Engineer: The site offers greasy and aromatic side chains, strand backbone that can take hydrogen bonds, and a few charges. How does a nanobody suit all of them at once? The target is a T9SS type A sorting domain-containing protein from Mangrovimonas sp.

Target sequence: MKIKCYYQNQELTVSSQNTITAIHIYDLNGKVFYAIEPKKNNLTISLIDFNMASSVYIVKVQTQQGNFYKKFFVDKRFN

Starting nanobody: EVQLVESGGGVVQPGGSLRLSCVASRITFSIGMLAWYRQTPGNQRDWLATIIVPSNTNYADSVKGRFTVSRDNAKNTVYLQMNSLRPEDTALYYCRDGVSSYWGQGTLVTVSS

Co-folded model of the target and the binder:
């Protein structure tokens, strides 16, 4: 399972050899902040319109072959 | 290819209510986030409200308590319920999601006595 996931320039980019079946973003309390079922191998999500608080978030990338988790930092000052 | 279409605008009196719709067409996945904006001539678009699946909502101070955003997943539609409308709410209203990068035609709301 090869997944590339990074947050840069207010965009979360995800690519996977397997079809991405779901992406969840959690806050630090474990509450689901965002959920989408893209059914694609590649997706870029712009977070500029989300009006997120500055904090660390966790992205879960779900595929048919397993799940991938990553922490990323959102800085509201750079929206 | 994703296309968002705004509708539901019209002419209402001050204090009235109106519900706007944003429908995603030609989309192969559910909408994860949708934001509403409005624009008056000669000005930049102002952010009003965002709904993020599953139920997270945020509002600009100028509309908090008067506007409510909601979602109908079966119709792939997001609504903006506007209550207690004021003349300063007169504007062209737009919706956007976090995946699409273009603006639609918008839907015009006119609040006049």
């Amino acid at each position: 399972m090869k997944i590339k996931c990074y947050y840069q320039n207010q965009e979360l980019t995800v690519s996977s050899q397997n079809t991405i079946t779901a992406i969840h973003i959690y806050d630090l309390n474990g509450k689901v902040f965002y959920a989408i079922e893209p059914k694609k191998n590649n997706l870029t999500i712009s977070l500029i319109d989300f009006n997120m608080a500055s904090s660390v978030y966790i992205v879960k990338v779900q595929t048919q072959q397993g799940n991938f988790y990553k922490k990323f930092f959102v800085d509201k000052r750079f929206n | 290819e994703v296309q968002l279409v705004e509708s539901g605008g019209g002419v209402v009196q001050p204090g009235g209510s109106l519900r706007l719709s944003c429908v995603a067409s030609r989309i192969t996945f559910s909408i994860g986030m949708l934001a509403w904006y409005r624009q008056t001539p000669g000005n930049q678009r102002d952010w009003l409200a965002t709904i993020i699946v599953p139920s997270n909502t945020n509002y600009a101070d100028s509309v908090k308590g008067r506007f409510t955003v909601s979602r109908d997943n079966a119709k792939n539609t997001v609504y903006l319920q506007m209550n207690s409308l004021r003349p300063e709410d007169t504007a062209l209203y737009y919706c956007r999601d976090g995946v699409s990068s273009y603006w639609g035609q918008g839907t015009l709301v006119t609040v006049s006595s």

Analyst: Every structure and binding outcome here is a computed estimate, and none has been measured. Numbering runs sequentially along each chain, with no antibody scheme. The starting nanobody, our first incumbent, has no reliably predicted binding position.

Engineer: Does M33T, in the binder's CDR1, disrupt association with the target?

Analyst: No, predicted association is greatly promoted, and this variant becomes the incumbent. A defined complex appears, with T33 against the target's Y34 and F50. It pairs backbone to backbone with target A35 and makes another hydrogen bond to that residue's main chain. A short side chain with a hydroxyl probably suits this strand edge better than long, flexible methionine.

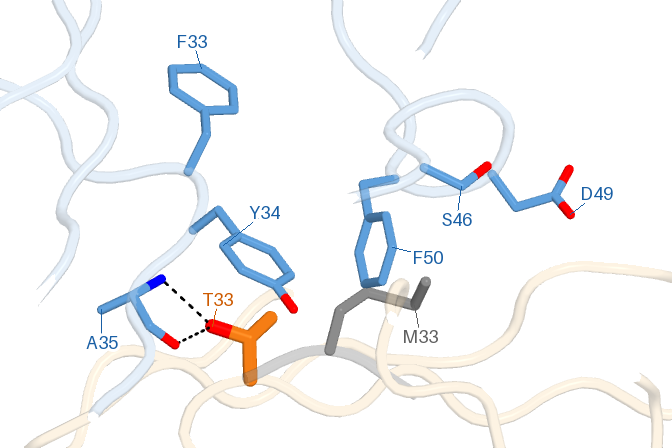
M33T near target Y34, A35 and F50, with the old side chain in gray, the new one in orange and target residues in blue. These views use one predicted model apiece and draw its polar contacts as dashes; the description keeps to bonds found in a majority of the models.

Engineer: Is the V99D variant, altered in CDR3, a stronger binder than the incumbent?

Analyst: No, it is predicted to be far weaker. V99 rests on the target's L43 and I45, whereas with aspartate no convincing complex forms. Stripping water from a carboxylate to set it against hydrocarbon is probably too costly.

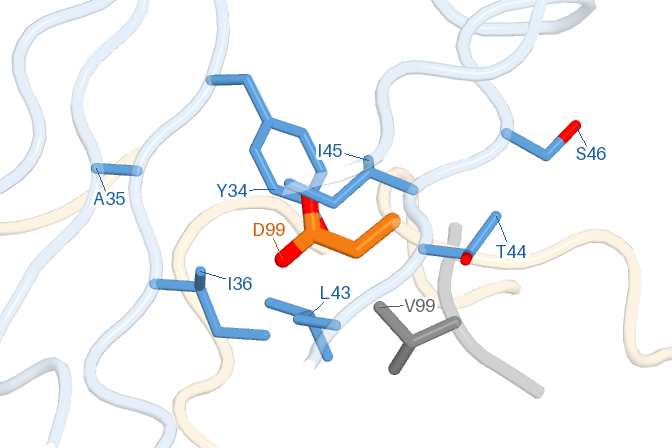
V99D overlaid on the earlier pose, near target L43 and I45.

Engineer: Does T33Y compromise recognition?

Analyst: Yes, predicted recognition suffers severely. Threonine's packing and its hydrogen bonds to target A35 give way to an uncertain placement. Tyrosine also has a hydroxyl, but on a large ring which, like methionine, may not fit so near the strand.

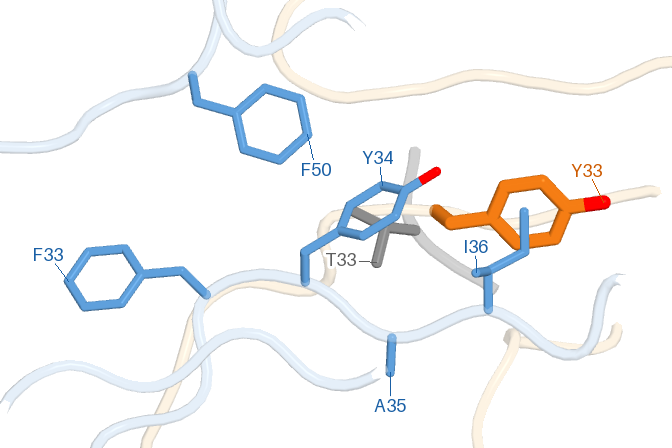
T33Y beside target Y34, A35 and F50.

Engineer: True or false: P54E in CDR2, together with V99I, would favor binding.

Analyst: True, by prediction, and both replacements enter the incumbent. Binder position 54 makes no lasting contact with either side chain. I99 keeps valine's contacts with target L43 and I45 and also reaches I36. The extra carbon is a plausible explanation, but neither replacement is tested alone.

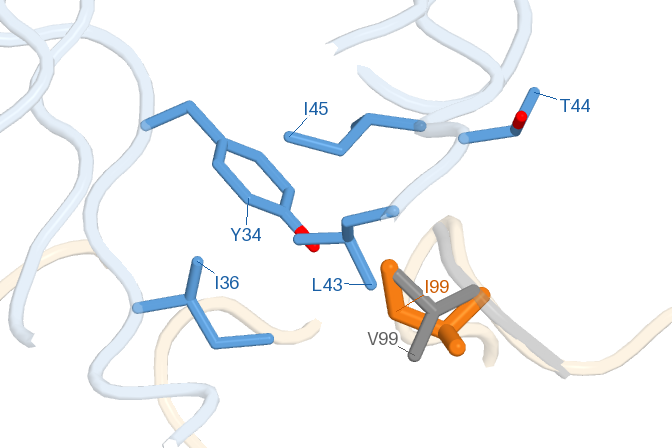
V99I among target I36, L43 and I45.

Engineer: True or false: the R96K variant, changed in CDR3, would outperform the incumbent.

Analyst: False, it is expected to underperform. R96 forms a salt bridge with the target's D49. Lysine still touches D49 but loses the bridge, and a backbone hydrogen bond from binder D97 to target Y34 also goes. Positive charge alone seems insufficient, so arginine's reach and broad guanidinium group probably matter.

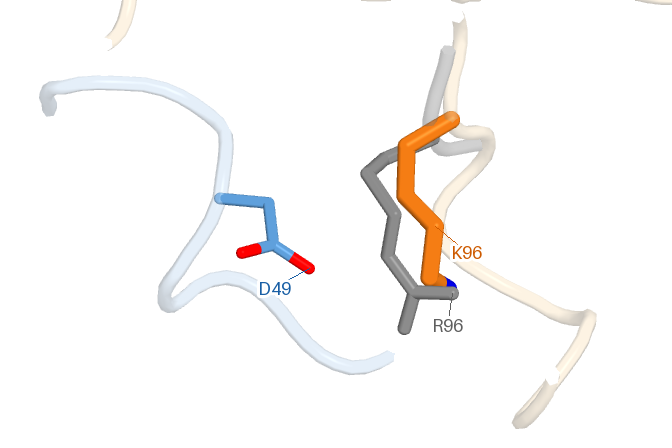
R96K next to target D49.

Engineer: Does N56R in CDR2, combined with R96Y, disrupt association?

Analyst: Yes, heavily, in the prediction. N56 only grazes target V32, while R96 holds the bridge to target D49, and the variant finds no settled position. Losing that charge pair is the likelier cause, given the lysine result, though N56R may contribute.

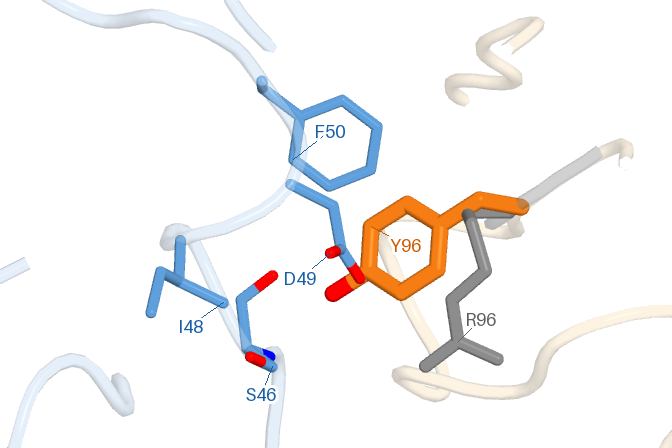
R96Y overlaid on the earlier pose, near target D49 and F50.

Engineer: Is the G98Q variant, in CDR3, a stronger binder?

Analyst: No, it is computed to be much weaker. G98 makes a backbone-to-backbone hydrogen bond with target S46, and with glutamine the model cannot place the binder reliably. Glycine may allow a close approach or a backbone shape that a side chain obstructs.

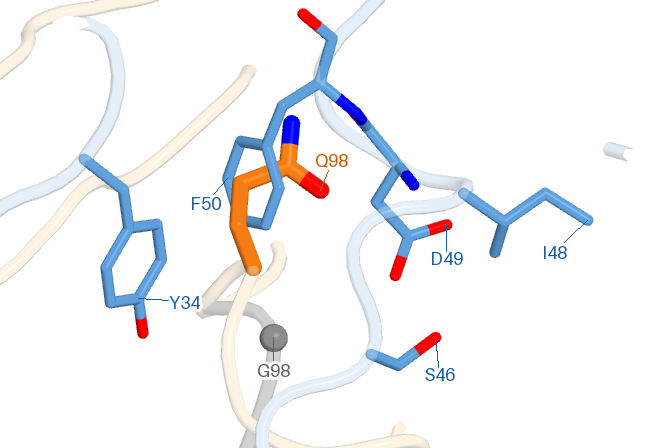
G98Q overlaid on the earlier pose, near target S46 and D49.

Engineer: Does T33Y paired with I52S, in CDR2, compromise recognition?

Analyst: Yes, modelled recognition drops sharply, leaving no dependable complex. Besides giving up threonine's bonds to the strand, the variant removes an isoleucine lying across the target's V32, F33 and Y34. Serine would cover that surface poorly, but T33Y does comparable damage alone, so the cost of I52S is unknown.

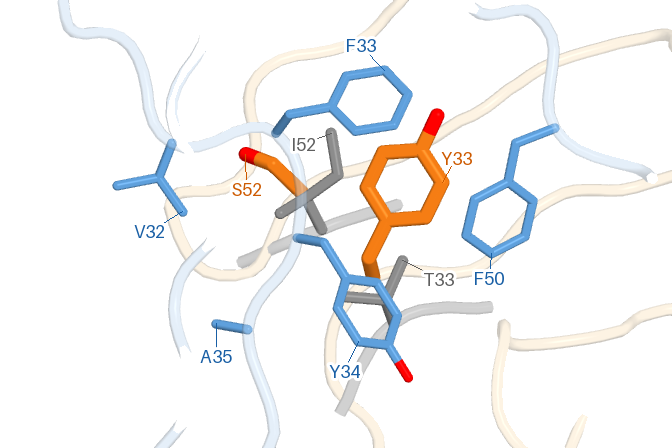
T33Y and I52S with target V32, F33, Y34 and A35.

Engineer: True or false: G32Y in CDR1, with T50M in CDR2, would favor binding.

Analyst: False, the pair is predicted to disfavor it. G32 only brushes target A35 and I36, whereas Y32 packs against and hydrogen-bonds to target A35 and E37. Binder position 50 goes from skimming target F50 to packing on it. The binder's F29 also gains contact with target P38 and K40, and its S30 pairs with the backbone of target E37. These gains do not explain the decline, and neither replacement can be singled out.

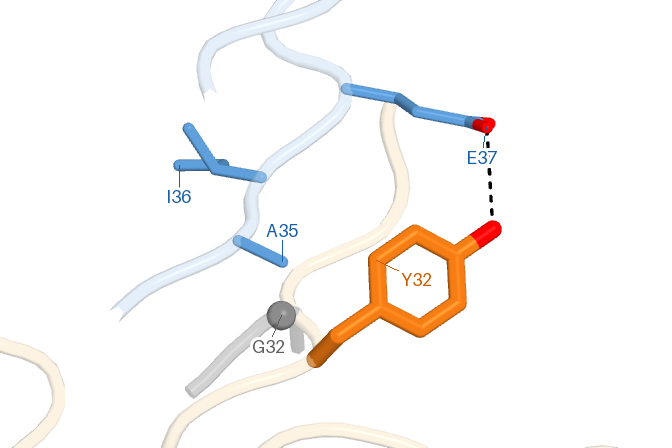
G32Y beside target A35, I36 and E37.

Engineer: True or false: the T50H variant would outperform the incumbent.

Analyst: False, it is predicted to fall far short. Histidine presses against target F50, which threonine hardly reaches. The added contact does not account for the loss, though a bulky, polar ring may be awkward to accommodate here.

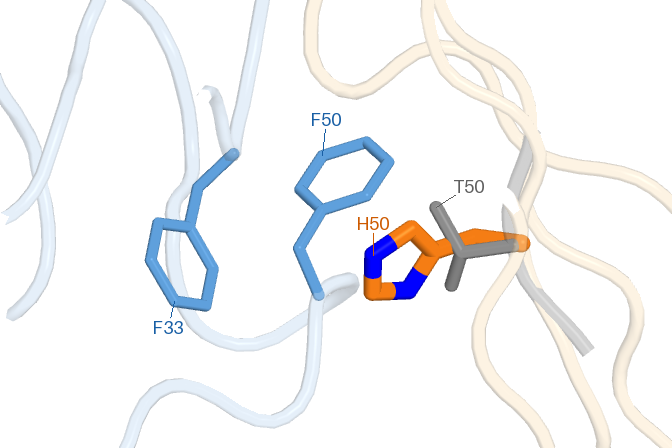
T50H near target F33 and F50.

Engineer: Does G32D disrupt association?

Analyst: Yes, predicted association is badly disrupted. Glycine's light touch on target A35 and I36 is replaced by no credible binding arrangement. The carboxylate could be repelled by nearby target E37, or the loop may depend on glycine's flexibility.

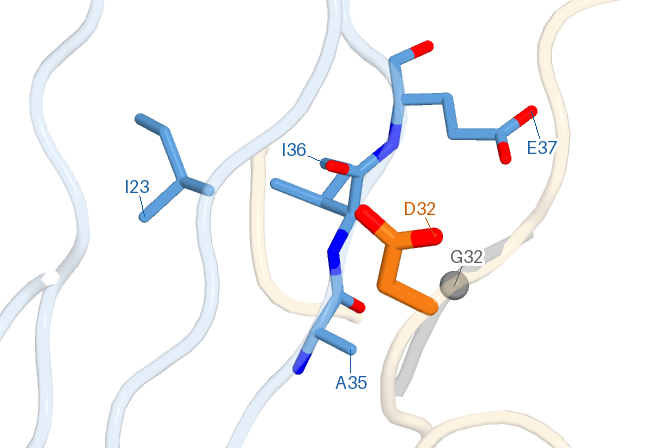
G32D overlaid on the earlier pose, near target A35, I36 and E37.

Engineer: Is the I99L variant a stronger binder than the incumbent?

Analyst: Yes, it is predicted to be stronger, and it takes over as incumbent. Leucine meets the same target residues as isoleucine: I36, L43 and I45. The contacts therefore leave the gain unexplained, although moving the branch outward may improve the fit to this nonpolar patch.

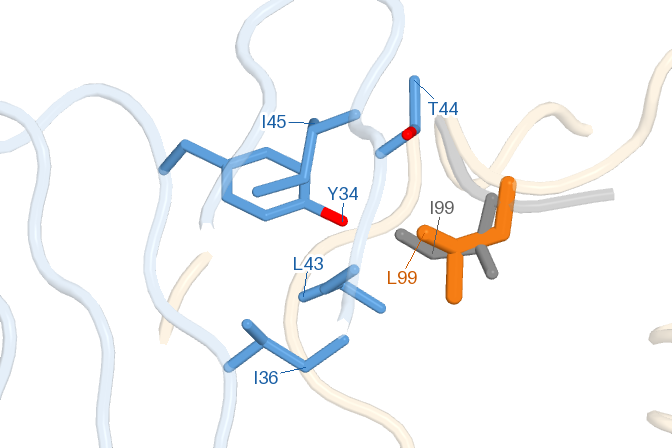
I99L among target I36, L43 and I45.

Engineer: Do the binder replacements A35F, in CDR1, and R96A compromise recognition?

Analyst: Yes, predicted recognition is greatly compromised. The binder's A35 touches target F50, and phenylalanine adds target Y34, but A96 loses all steady contact, including the bridge to target D49. Binder T33 also leaves target F50, binder I52 leaves target Y34, and binder Y37 loses its hydrogen bond to the backbone of target D49. The missing bridge and crowding by the new ring could both contribute.

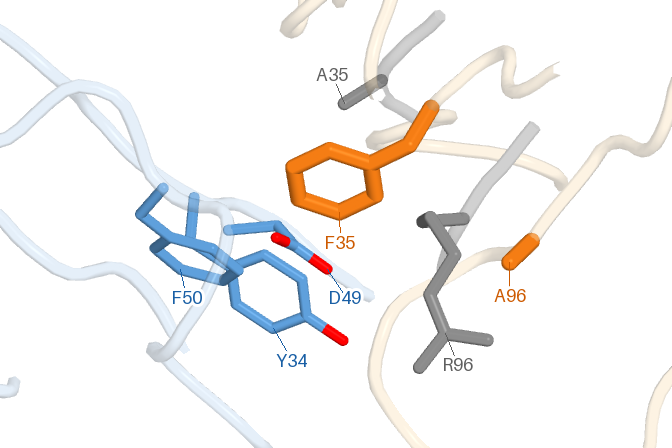
A35F and R96A with target Y34, D49 and F50.

Engineer: True or false: N58R, in CDR2, would favor binding.

Analyst: True in the model, and it joins the incumbent. N58 makes only glancing contact with target K31 and V32. Arginine lies against target K31 and F33, and binder G98 gains a backbone hydrogen bond to target D49. This brings two positive charges close together, but the long side chain's packing apparently outweighs the repulsion.

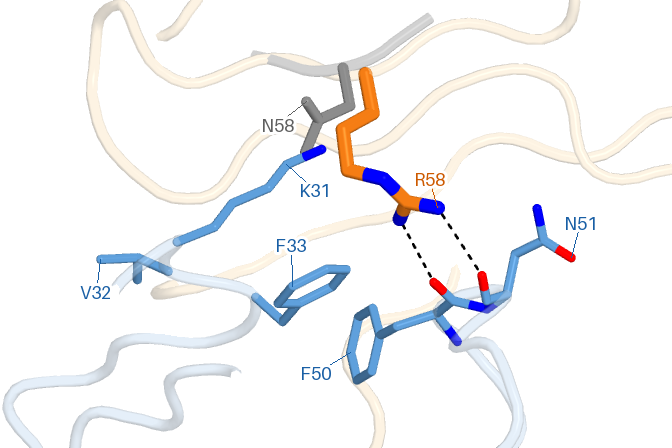
N58R near target K31, V32 and F33.

Engineer: True or false: the T50S variant would outperform the incumbent.

Analyst: False, it is expected to underperform. Serine loses threonine's faint contact with target F50. Binder R58 comes off target F33, while binder R96 loses its packing on target D49 and binder G98 its hydrogen bond there. New contacts, from binder I31 to the backbone of target E37 and from binder V53 to target A35, seem not to compensate. With histidine also worse, threonine may be about the size this space accepts.

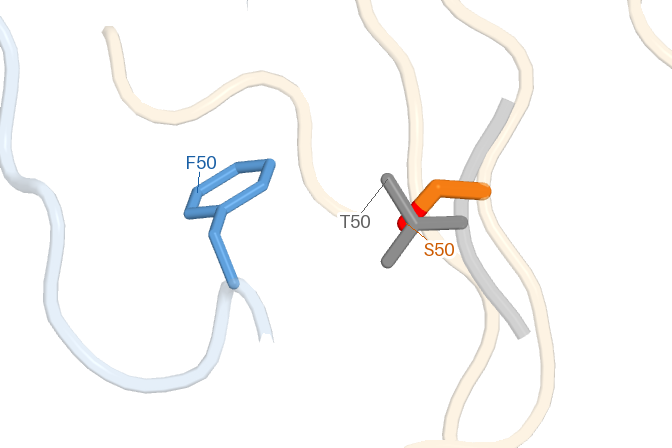
T50S beside target F50.

Engineer: Does T33Y together with G98Y disrupt association?

Analyst: Yes, drastically, according to the prediction, and no stable placement emerges. In the incumbent, T33 hydrogen-bonds to target A35, and G98 to target S46 and D49. Large rings at both probably hinder backbone approach, but T33Y alone is enough to lose the complex.

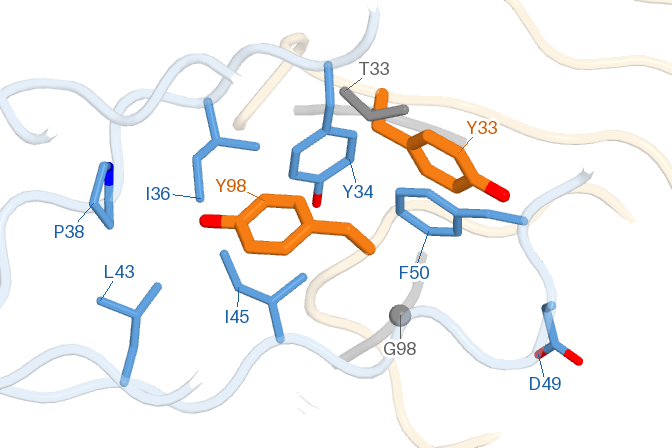
G98Y and T33Y near target Y34, I45, D49 and F50.

Engineer: Is the G32E variant a stronger binder?

Analyst: No, predicted binding is far weaker. Where glycine sits lightly by target A35 and I36, glutamate leaves the complex unresolved. Both acids behave alike, while the tyrosine variant keeps a defined complex, which suggests that charge near target E37 matters beyond bulk.

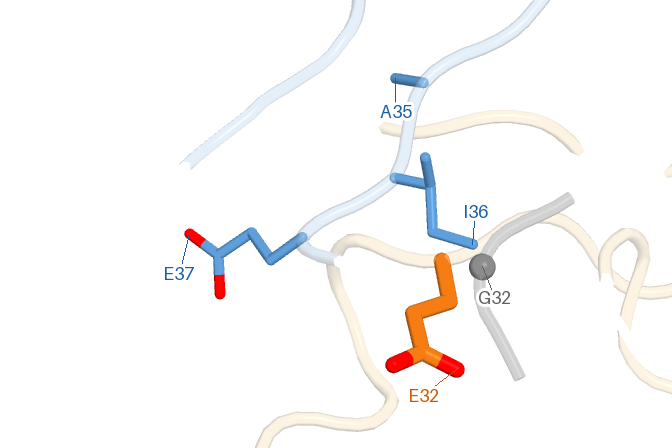
G32E beside target A35, I36 and E37.

Engineer: Does N56G with G98P compromise recognition?

Analyst: Yes, computed recognition is severely compromised, with no trustworthy arrangement. N56 has just a marginal contact with target V32, but G98 bonds through its backbone to target S46 and D49. Proline lacks an amide hydrogen and restricts the backbone, making it the likelier cause, though the two replacements are not separated.

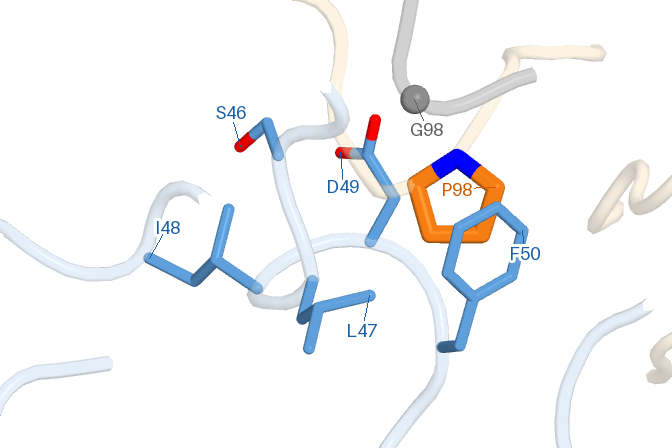
G98P overlaid on the earlier pose, near target S46 and D49.

Engineer: Which design comes out best overall?

Analyst: The one carrying M33T, P54E, N58R and leucine at 99, reached through V99I and then I99L. It is predicted to bind far better than the start, with a confidently modelled interface.

Final nanobody: EVQLVESGGGVVQPGGSLRLSCVASRITFSIGTLAWYRQTPGNQRDWLATIIVESNTRYADSVKGRFTVSRDNAKNTVYLQMNSLRPEDTALYYCRDGLSSYWGQGTLVTVSS

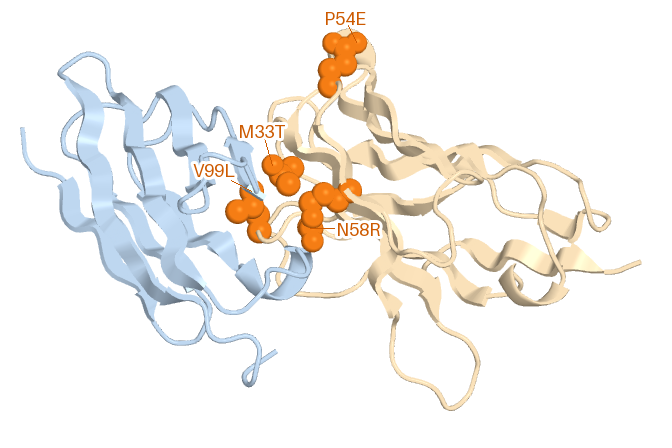
The whole final complex, with the target pale blue, the binder pale orange and side chains that differ from the start as orange spheres.

Engineer: So what does this target want from a binder?

Analyst: The predictions favor compact residues where the backbones meet: threonine at binder position 33 against target A35, and glycine at 98 against target S46 and D49. They favor a nonpolar side chain at 99, best of those tried leucine, on target L43 and I45. Arginine suits 96, where it bridges to target D49, and 58, where it packs on target K31 and F33.

Around these, binder I52 covers the target strand from V32 to A35, and binder A35 touches target F50. From the framework, Y37 bonds to the backbone of target D49 and W47 rests on target N51. None of these four is tested alone.

The predictions argue against acids at binder positions 32 and 99, long or bulky side chains at 33 and 98, and even lysine at 96. Threonine is best left at 50, where both a smaller and a larger residue fare worse. Extra contacts alone do not ensure better predicted binding.